The target is a NIF system FeS cluster assembly NifU N-terminal domain-containing protein from unclassified Candidatus Gracilibacteria, possibly just one domain of it.

Target sequence: MNSNELIIAYSRNTPNKYRMEHPTISYVEDNRVCSDQVEVFLKIEDGKLTDFSFDGYMSIVATACVAITGEILASEQTPVDAILELDERFVFENIGDDISPRRRYASLIGLLAIKNAIRQWKGDDFREDFSDIEVEK

Starting minibinder: QSSKSESSKAELRALKRLARLVVFRLRSGESSEEVERELIRNHGSLEHVPFYVRELLSTAKSSGSDSEAVDRFIEAFEARQQ

Predicted structure:
Amino acid sequence: MNSNELIIAYSRNTPNKYRMEHPTISYVEDNRVCSDQVEVFLKIEDGKLTDFSFDGYMSIVATACVAITGEILASEQTPVDAILELDERFVFENIGDDISPRRRYASLIGLLAIKNAIRQWKGDDFREDFSDIEVEK
Amino acid sequence: QSSKSESSKAELRALKRLARLVVFRLRSGESSEEVERELIRNHGSLEHVPFYVRELLSTAKSSGSDSEAVDRFIEAFEARQQ
């Protein structure tokens, strides 16, 4: 199964695309490379991501990848500290390793937004960008 | 690390993605018949598609999370390969 099937399924029906009413933290991430803008809404309980939603202006691919990323991490109740350690390999393992370089930023904006939201929640001023989540040789 | 070990890991990742797709569709309200037809259309003659969908429906009903349903399906799939 290739990544297009999963992307198409989530783009056709995106139940976690809505503005959460009482999130623990919300965060806006702008991708100035491709003009995507995503706002993520996180519920954090006992140091774990327990609920996720998002809204924004983004491509079909970005919409699906943000939705899939948030769904996986929230459904697994992933510890926020573990989320901060994730990189592009998360996308390879869960969405697909056949995403073209042109679509790379779209595939990662959700993970980036979630990580930076967690940092804002912790009071950490550091903000990761796409170069920081890239897997080096 | 042998190439067989890497091939097995890639196959497991692909199976997990398939399982997530199926669980997502079923929990989104799609019927098992609709899910089966789409998978067969996209993958041709997958003889085991109805079994995969029935197993994932079963694990989805008995699990509290998508991740648990997917993990239980993977365990059942690996056992069936015997």

All structures and binding effects described here come from computation rather than measurement.

Q: What happens when the binder changes from R to L at position 13, in its first helix, where the arginine rests against the target's E93?

A: The mutation is predicted to stabilize the complex, and this design becomes the reference. L13 still lies against E93, while the binder's R17 gains hydrogen bonds to the backbone of target F92 and E93. A shorter, uncharged neighbor may let R17 settle into place.

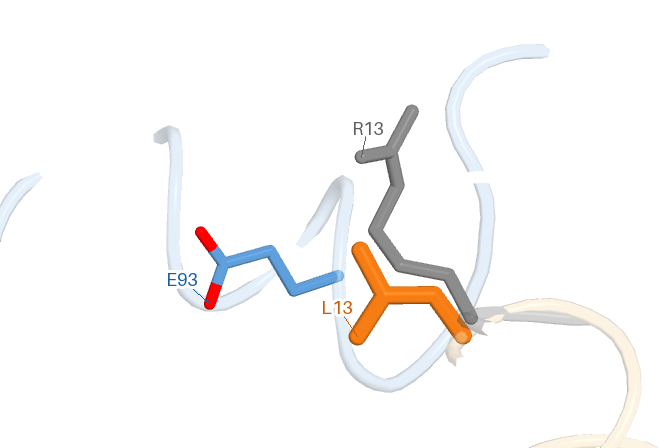
R to L at binder position 13 beside target E93, with the old side chain in gray, the new one in orange and target residues in blue. Dashes in these pictures mark polar contacts in a single prediction; the text counts only contacts that most of the models share.

Q: Binder L21, also in the first helix, packs against target E5 and L6. What about L to N at position 21?

A: It is computed to be strongly unfavorable, and no reliable binding arrangement emerges. Asparagine is polar and probably cannot replace leucine's hydrophobic contact with L6.

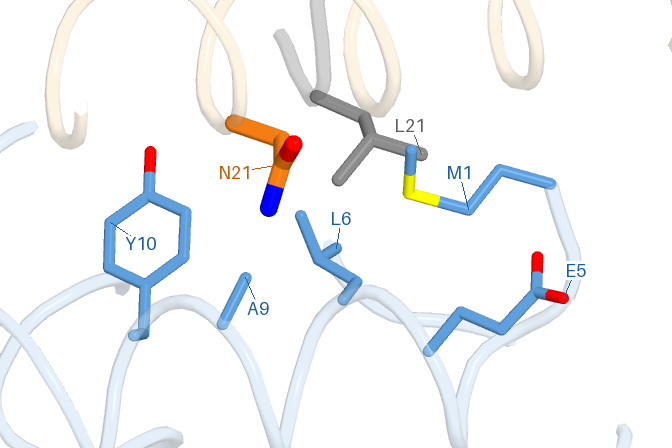
L to N at binder position 21, with target M1, E5, L6, A9 and Y10.

Q: On the same helix, binder R20 leans on target I72. How does R to Q at position 20 fare?

A: This design comes out far behind in the prediction, with the binder's placement uncertain. Glutamine has less reach and no positive charge, and either could matter on this acidic target.

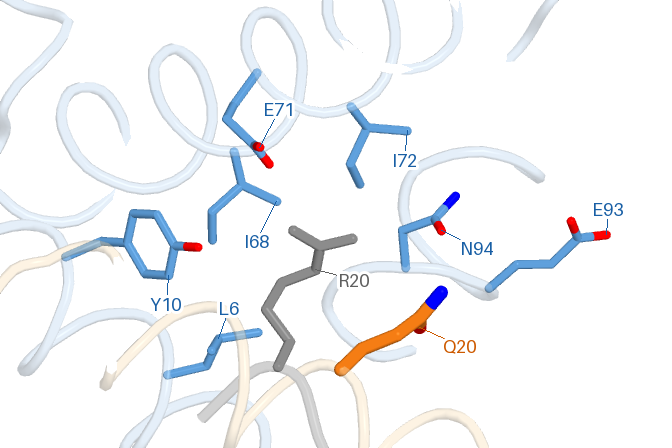
R to Q at binder position 20, overlaid on the reference pose, with target residues including Y10, E71 and I72.

Q: What if that contact with target I72 is changed by R to N at position 20?

A: The mutation is predicted to destabilize the complex greatly, and the binder finds no dependable position. Asparagine is shorter still, so it likely cannot span the gap that arginine crosses.

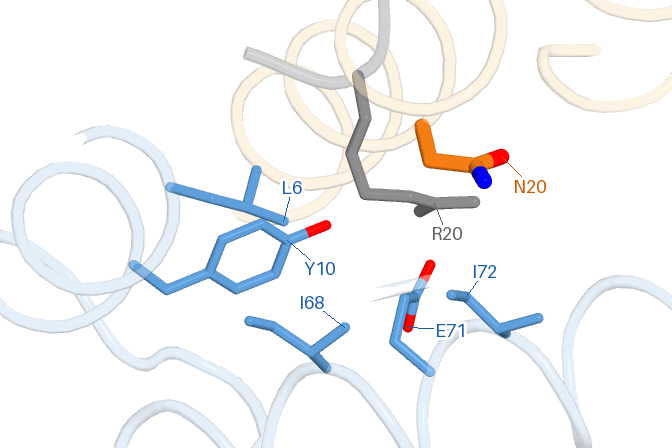
N in place of binder R20, with target L6, Y10, I68, E71 and I72.

Q: What does L to R at position 21 do, given that the leucine touches target E5 and L6?

A: The computed effect is very unfavorable, and the docking is unresolved. Arginine could in principle pair with E5, but that apparently does not make up for putting a long, charged side chain against L6.

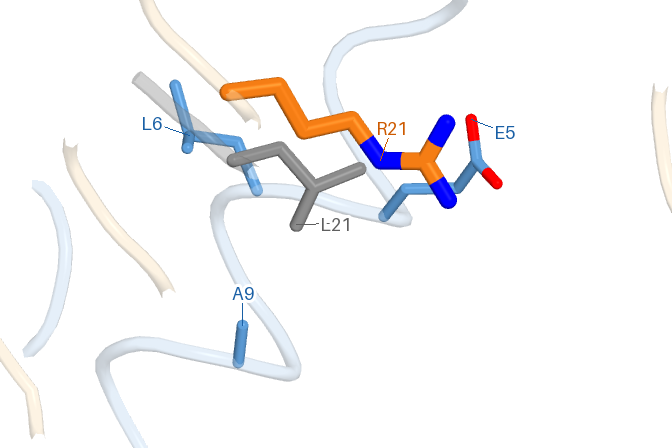
L to R at binder position 21, overlaid on the reference pose, with target E5, L6 and A9.

Q: Binder F24, further along the first helix, covers target A9, Y10, N13 and P15. What follows from F to E at position 24?

A: The design falls far behind the reference in the prediction and has no trustworthy bound structure. Glutamate removes the flat ring and brings a negative charge to an uncharged patch, where shedding its water would probably be costly.

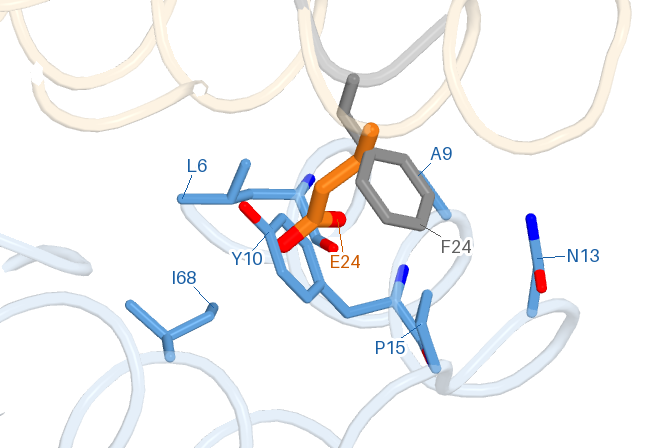
F to E at binder position 24, overlaid on the reference pose, with target residues including A9, Y10, N13 and P15.

Q: Binder R17 hydrogen-bonds to the backbone of target F92 and E93 and packs along N94, I95 and G96. How does R to K at position 17 compare?

A: It is predicted to destabilize the complex. K17 keeps the bond to F92 and touches E93, N94 and I95, but the bond to E93 and the contact with G96 are gone. Since the charge is unchanged, the likely difference is arginine's broad guanidinium group, which bridges neighboring carbonyls more readily than lysine's amine.

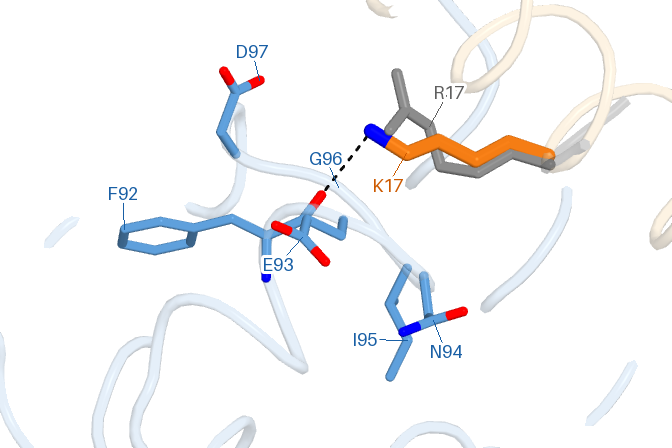
R to K at binder position 17, with target residues F92 through D97.

Q: What is the effect of R to S at position 20, where the arginine meets target I72?

A: This is computed to be highly unfavorable, leaving the binding geometry in doubt. Tiny serine presumably leaves empty most of the space that arginine fills.

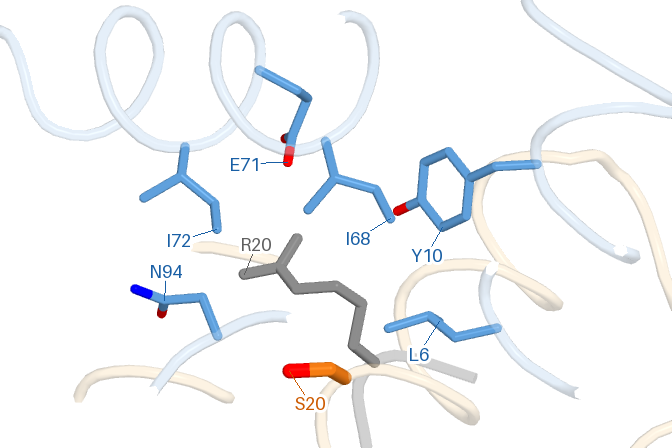
S in place of binder R20, overlaid on the reference pose, with target residues including Y10, E71 and I72.

Q: Binder L13 sits against target E93. What comes of L to K at position 13?

A: The design comes out behind in the prediction, without a well-defined complex. Both lysine and arginine trail leucine here, suggesting that a long, positive side chain is a poor fit despite the nearby glutamate.

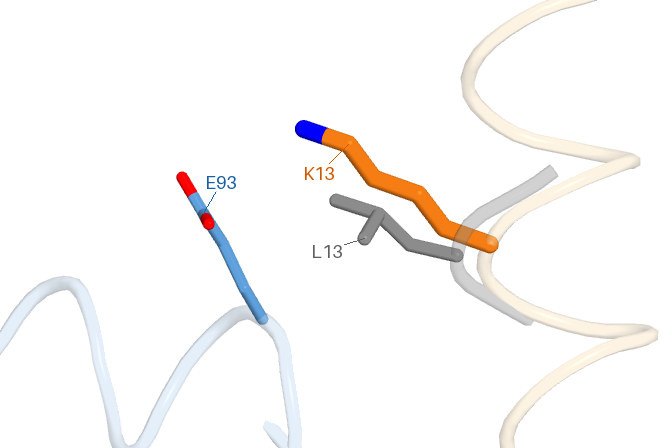
L to K at binder position 13, with target E93.

Q: How does L to F at position 21 affect the spot where leucine meets target E5 and L6?

A: The mutation is computed to be unfavorable, though less so than asparagine or arginine, and the binder's position is again unclear. Keeping a hydrophobic side chain may soften the loss, but the site seems to prefer leucine's size and shape.

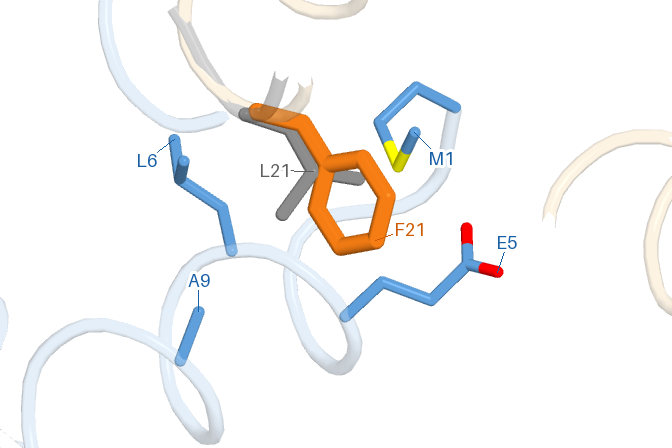
L to F at binder position 21, with target M1, E5, L6 and A9.

Q: With the arginine packed against target I72, what does R to L at position 20 bring?

A: A large destabilization is predicted, and no convincing bound arrangement appears. Leucine is a natural partner for isoleucine, so this result suggests that R20 supplies more than hydrophobic contact, probably through its reach and charged tip.

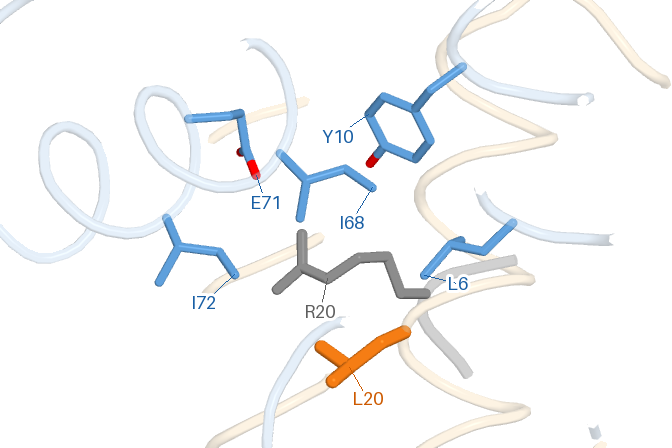
L in place of binder R20, overlaid on the reference pose, with target L6, Y10, I68, E71 and I72.

Q: What about F to H at position 24, whose ring lies over target A9, Y10, N13 and P15?

A: This design comes out far ahead in the prediction and becomes the reference, keeping L13. H24 still packs on target A9 and Y10, gives up P15, and hydrogen-bonds to the backbone of A9 and N13. Histidine likely suits this patch because it combines a flat ring with nitrogens that can bond to exposed backbone.

Other contacts shift too. Binder R20 gains a hydrogen bond to target Y10, binder S65 gains one to E71, and binder S28 now packs on N13. Binder R17 loses touch with target G96, and binder S67 loses a hydrogen bond to S75.

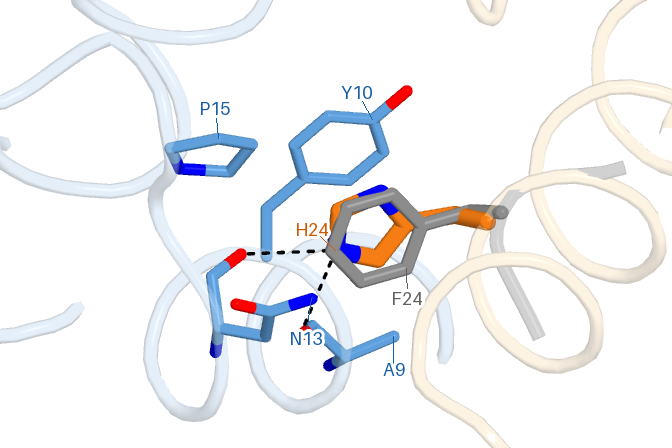
F to H at binder position 24, with target A9, Y10, N13 and P15.

Q: Binder S28, in the first helix, touches and hydrogen-bonds to the target's N13. What does S to T at position 28 do?

A: It is computed to be about neutral, so the reference keeps serine. T28 loses the hydrogen bond but packs against target N13 and P15, and the two effects may roughly cancel.

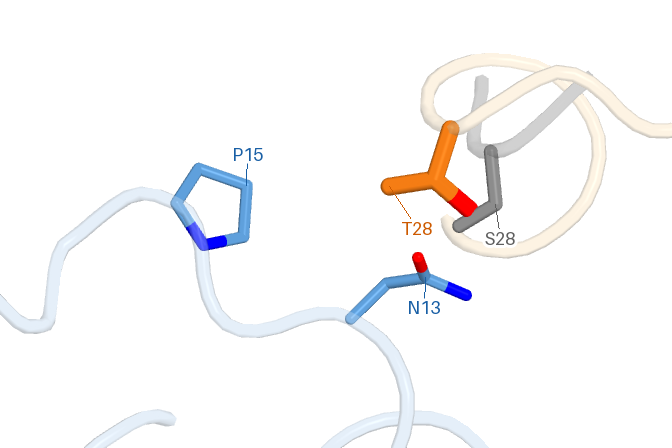
S to T at binder position 28, with target N13 and P15.

Q: In the binder's fourth helix, D66 hydrogen-bonds to target Y10 and, through its backbone, to E71. How does D to Q at position 66 turn out?

A: It is predicted to destabilize the complex severely. Q66 makes no lasting contact with the target, and hydrogen bonds also vanish from binder R20 to Y10, binder H43 to E5 and binder S65 to E71. The short carboxylate may organize a polar network that the longer, neutral glutamine cannot maintain.

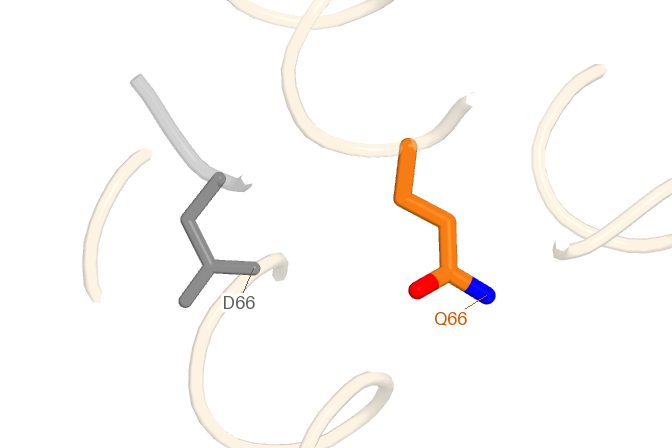
D to Q at binder position 66, with the reference binder overlaid on the new pose and no target residue near enough to draw.

Q: What happens with L to N at position 13, where the leucine contacts target E93?

A: The design comes out roughly level in the prediction, and leucine stays in the reference. The new asparagine also packs against E93. This position therefore seems to favor a compact, uncharged side chain, whether polar or hydrophobic.

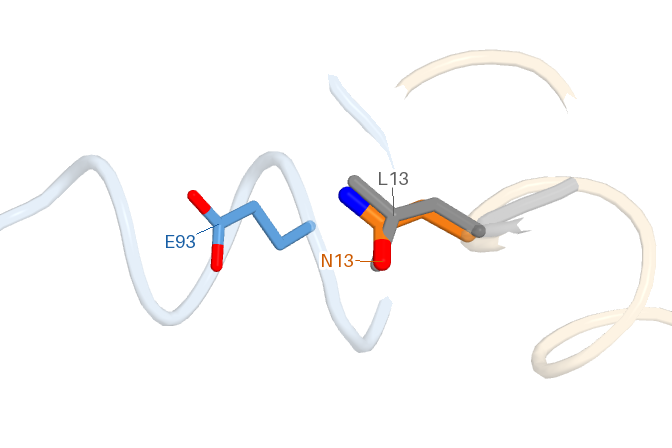
L to N at binder position 13, with target E93.

Q: Binder H24 packs on target A9 and Y10 and bonds to the backbone of A9 and N13. What results from H to S at position 24?

A: The mutation is computed to be very unfavorable, with no credible placement of the binder. Serine can form hydrogen bonds, but it probably lacks the reach and surface to replace the ring.

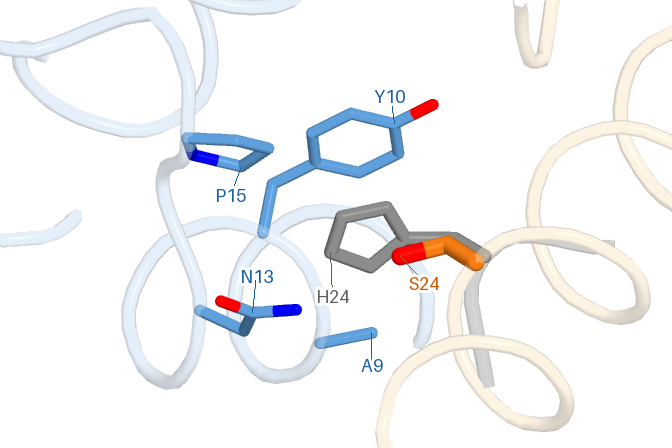
H to S at binder position 24, overlaid on the reference pose, with target A9, Y10, N13 and P15.

The best design overall carries R to L at position 13 and F to H at position 24. It comes out far ahead of the start in the prediction, with a confidently modelled interface.

Final sequence: QSSKSESSKAELLALKRLARLVVHRLRSGESSEEVERELIRNHGSLEHVPFYVRELLSTAKSSGSDSEAVDRFIEAFEARQQ

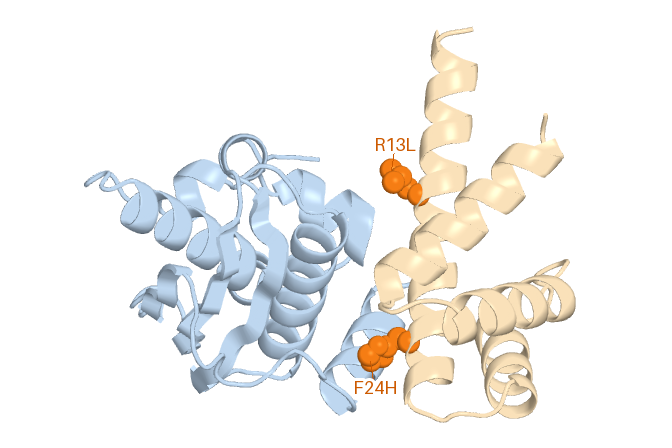
The final complex, with the target in pale blue, the binder in pale orange and the side chains that differ from the start as orange spheres.

The predictions favor an interface carried by the binder's first helix. They prefer arginine at 17 for the target backbone at F92 and E93, and arginine at 20, which in the final model packs on L6, Y10 and I72, hydrogen-bonds to Y10 and forms a salt bridge with E71. Leucine suits position 21, against target M1, E5 and L6, and histidine suits 24, where it both packs and bonds to backbone. From the fourth helix, aspartate at 66 supports the contacts around target Y10 and E71.

Position 13 accepts leucine or asparagine, and 28 accepts serine or threonine. The predictions argue against positive charge at 13, lysine at 17, shorter neutral residues at 20, polar or bulkier ones at 21, ringless glutamate or serine at 24, and glutamine at 66.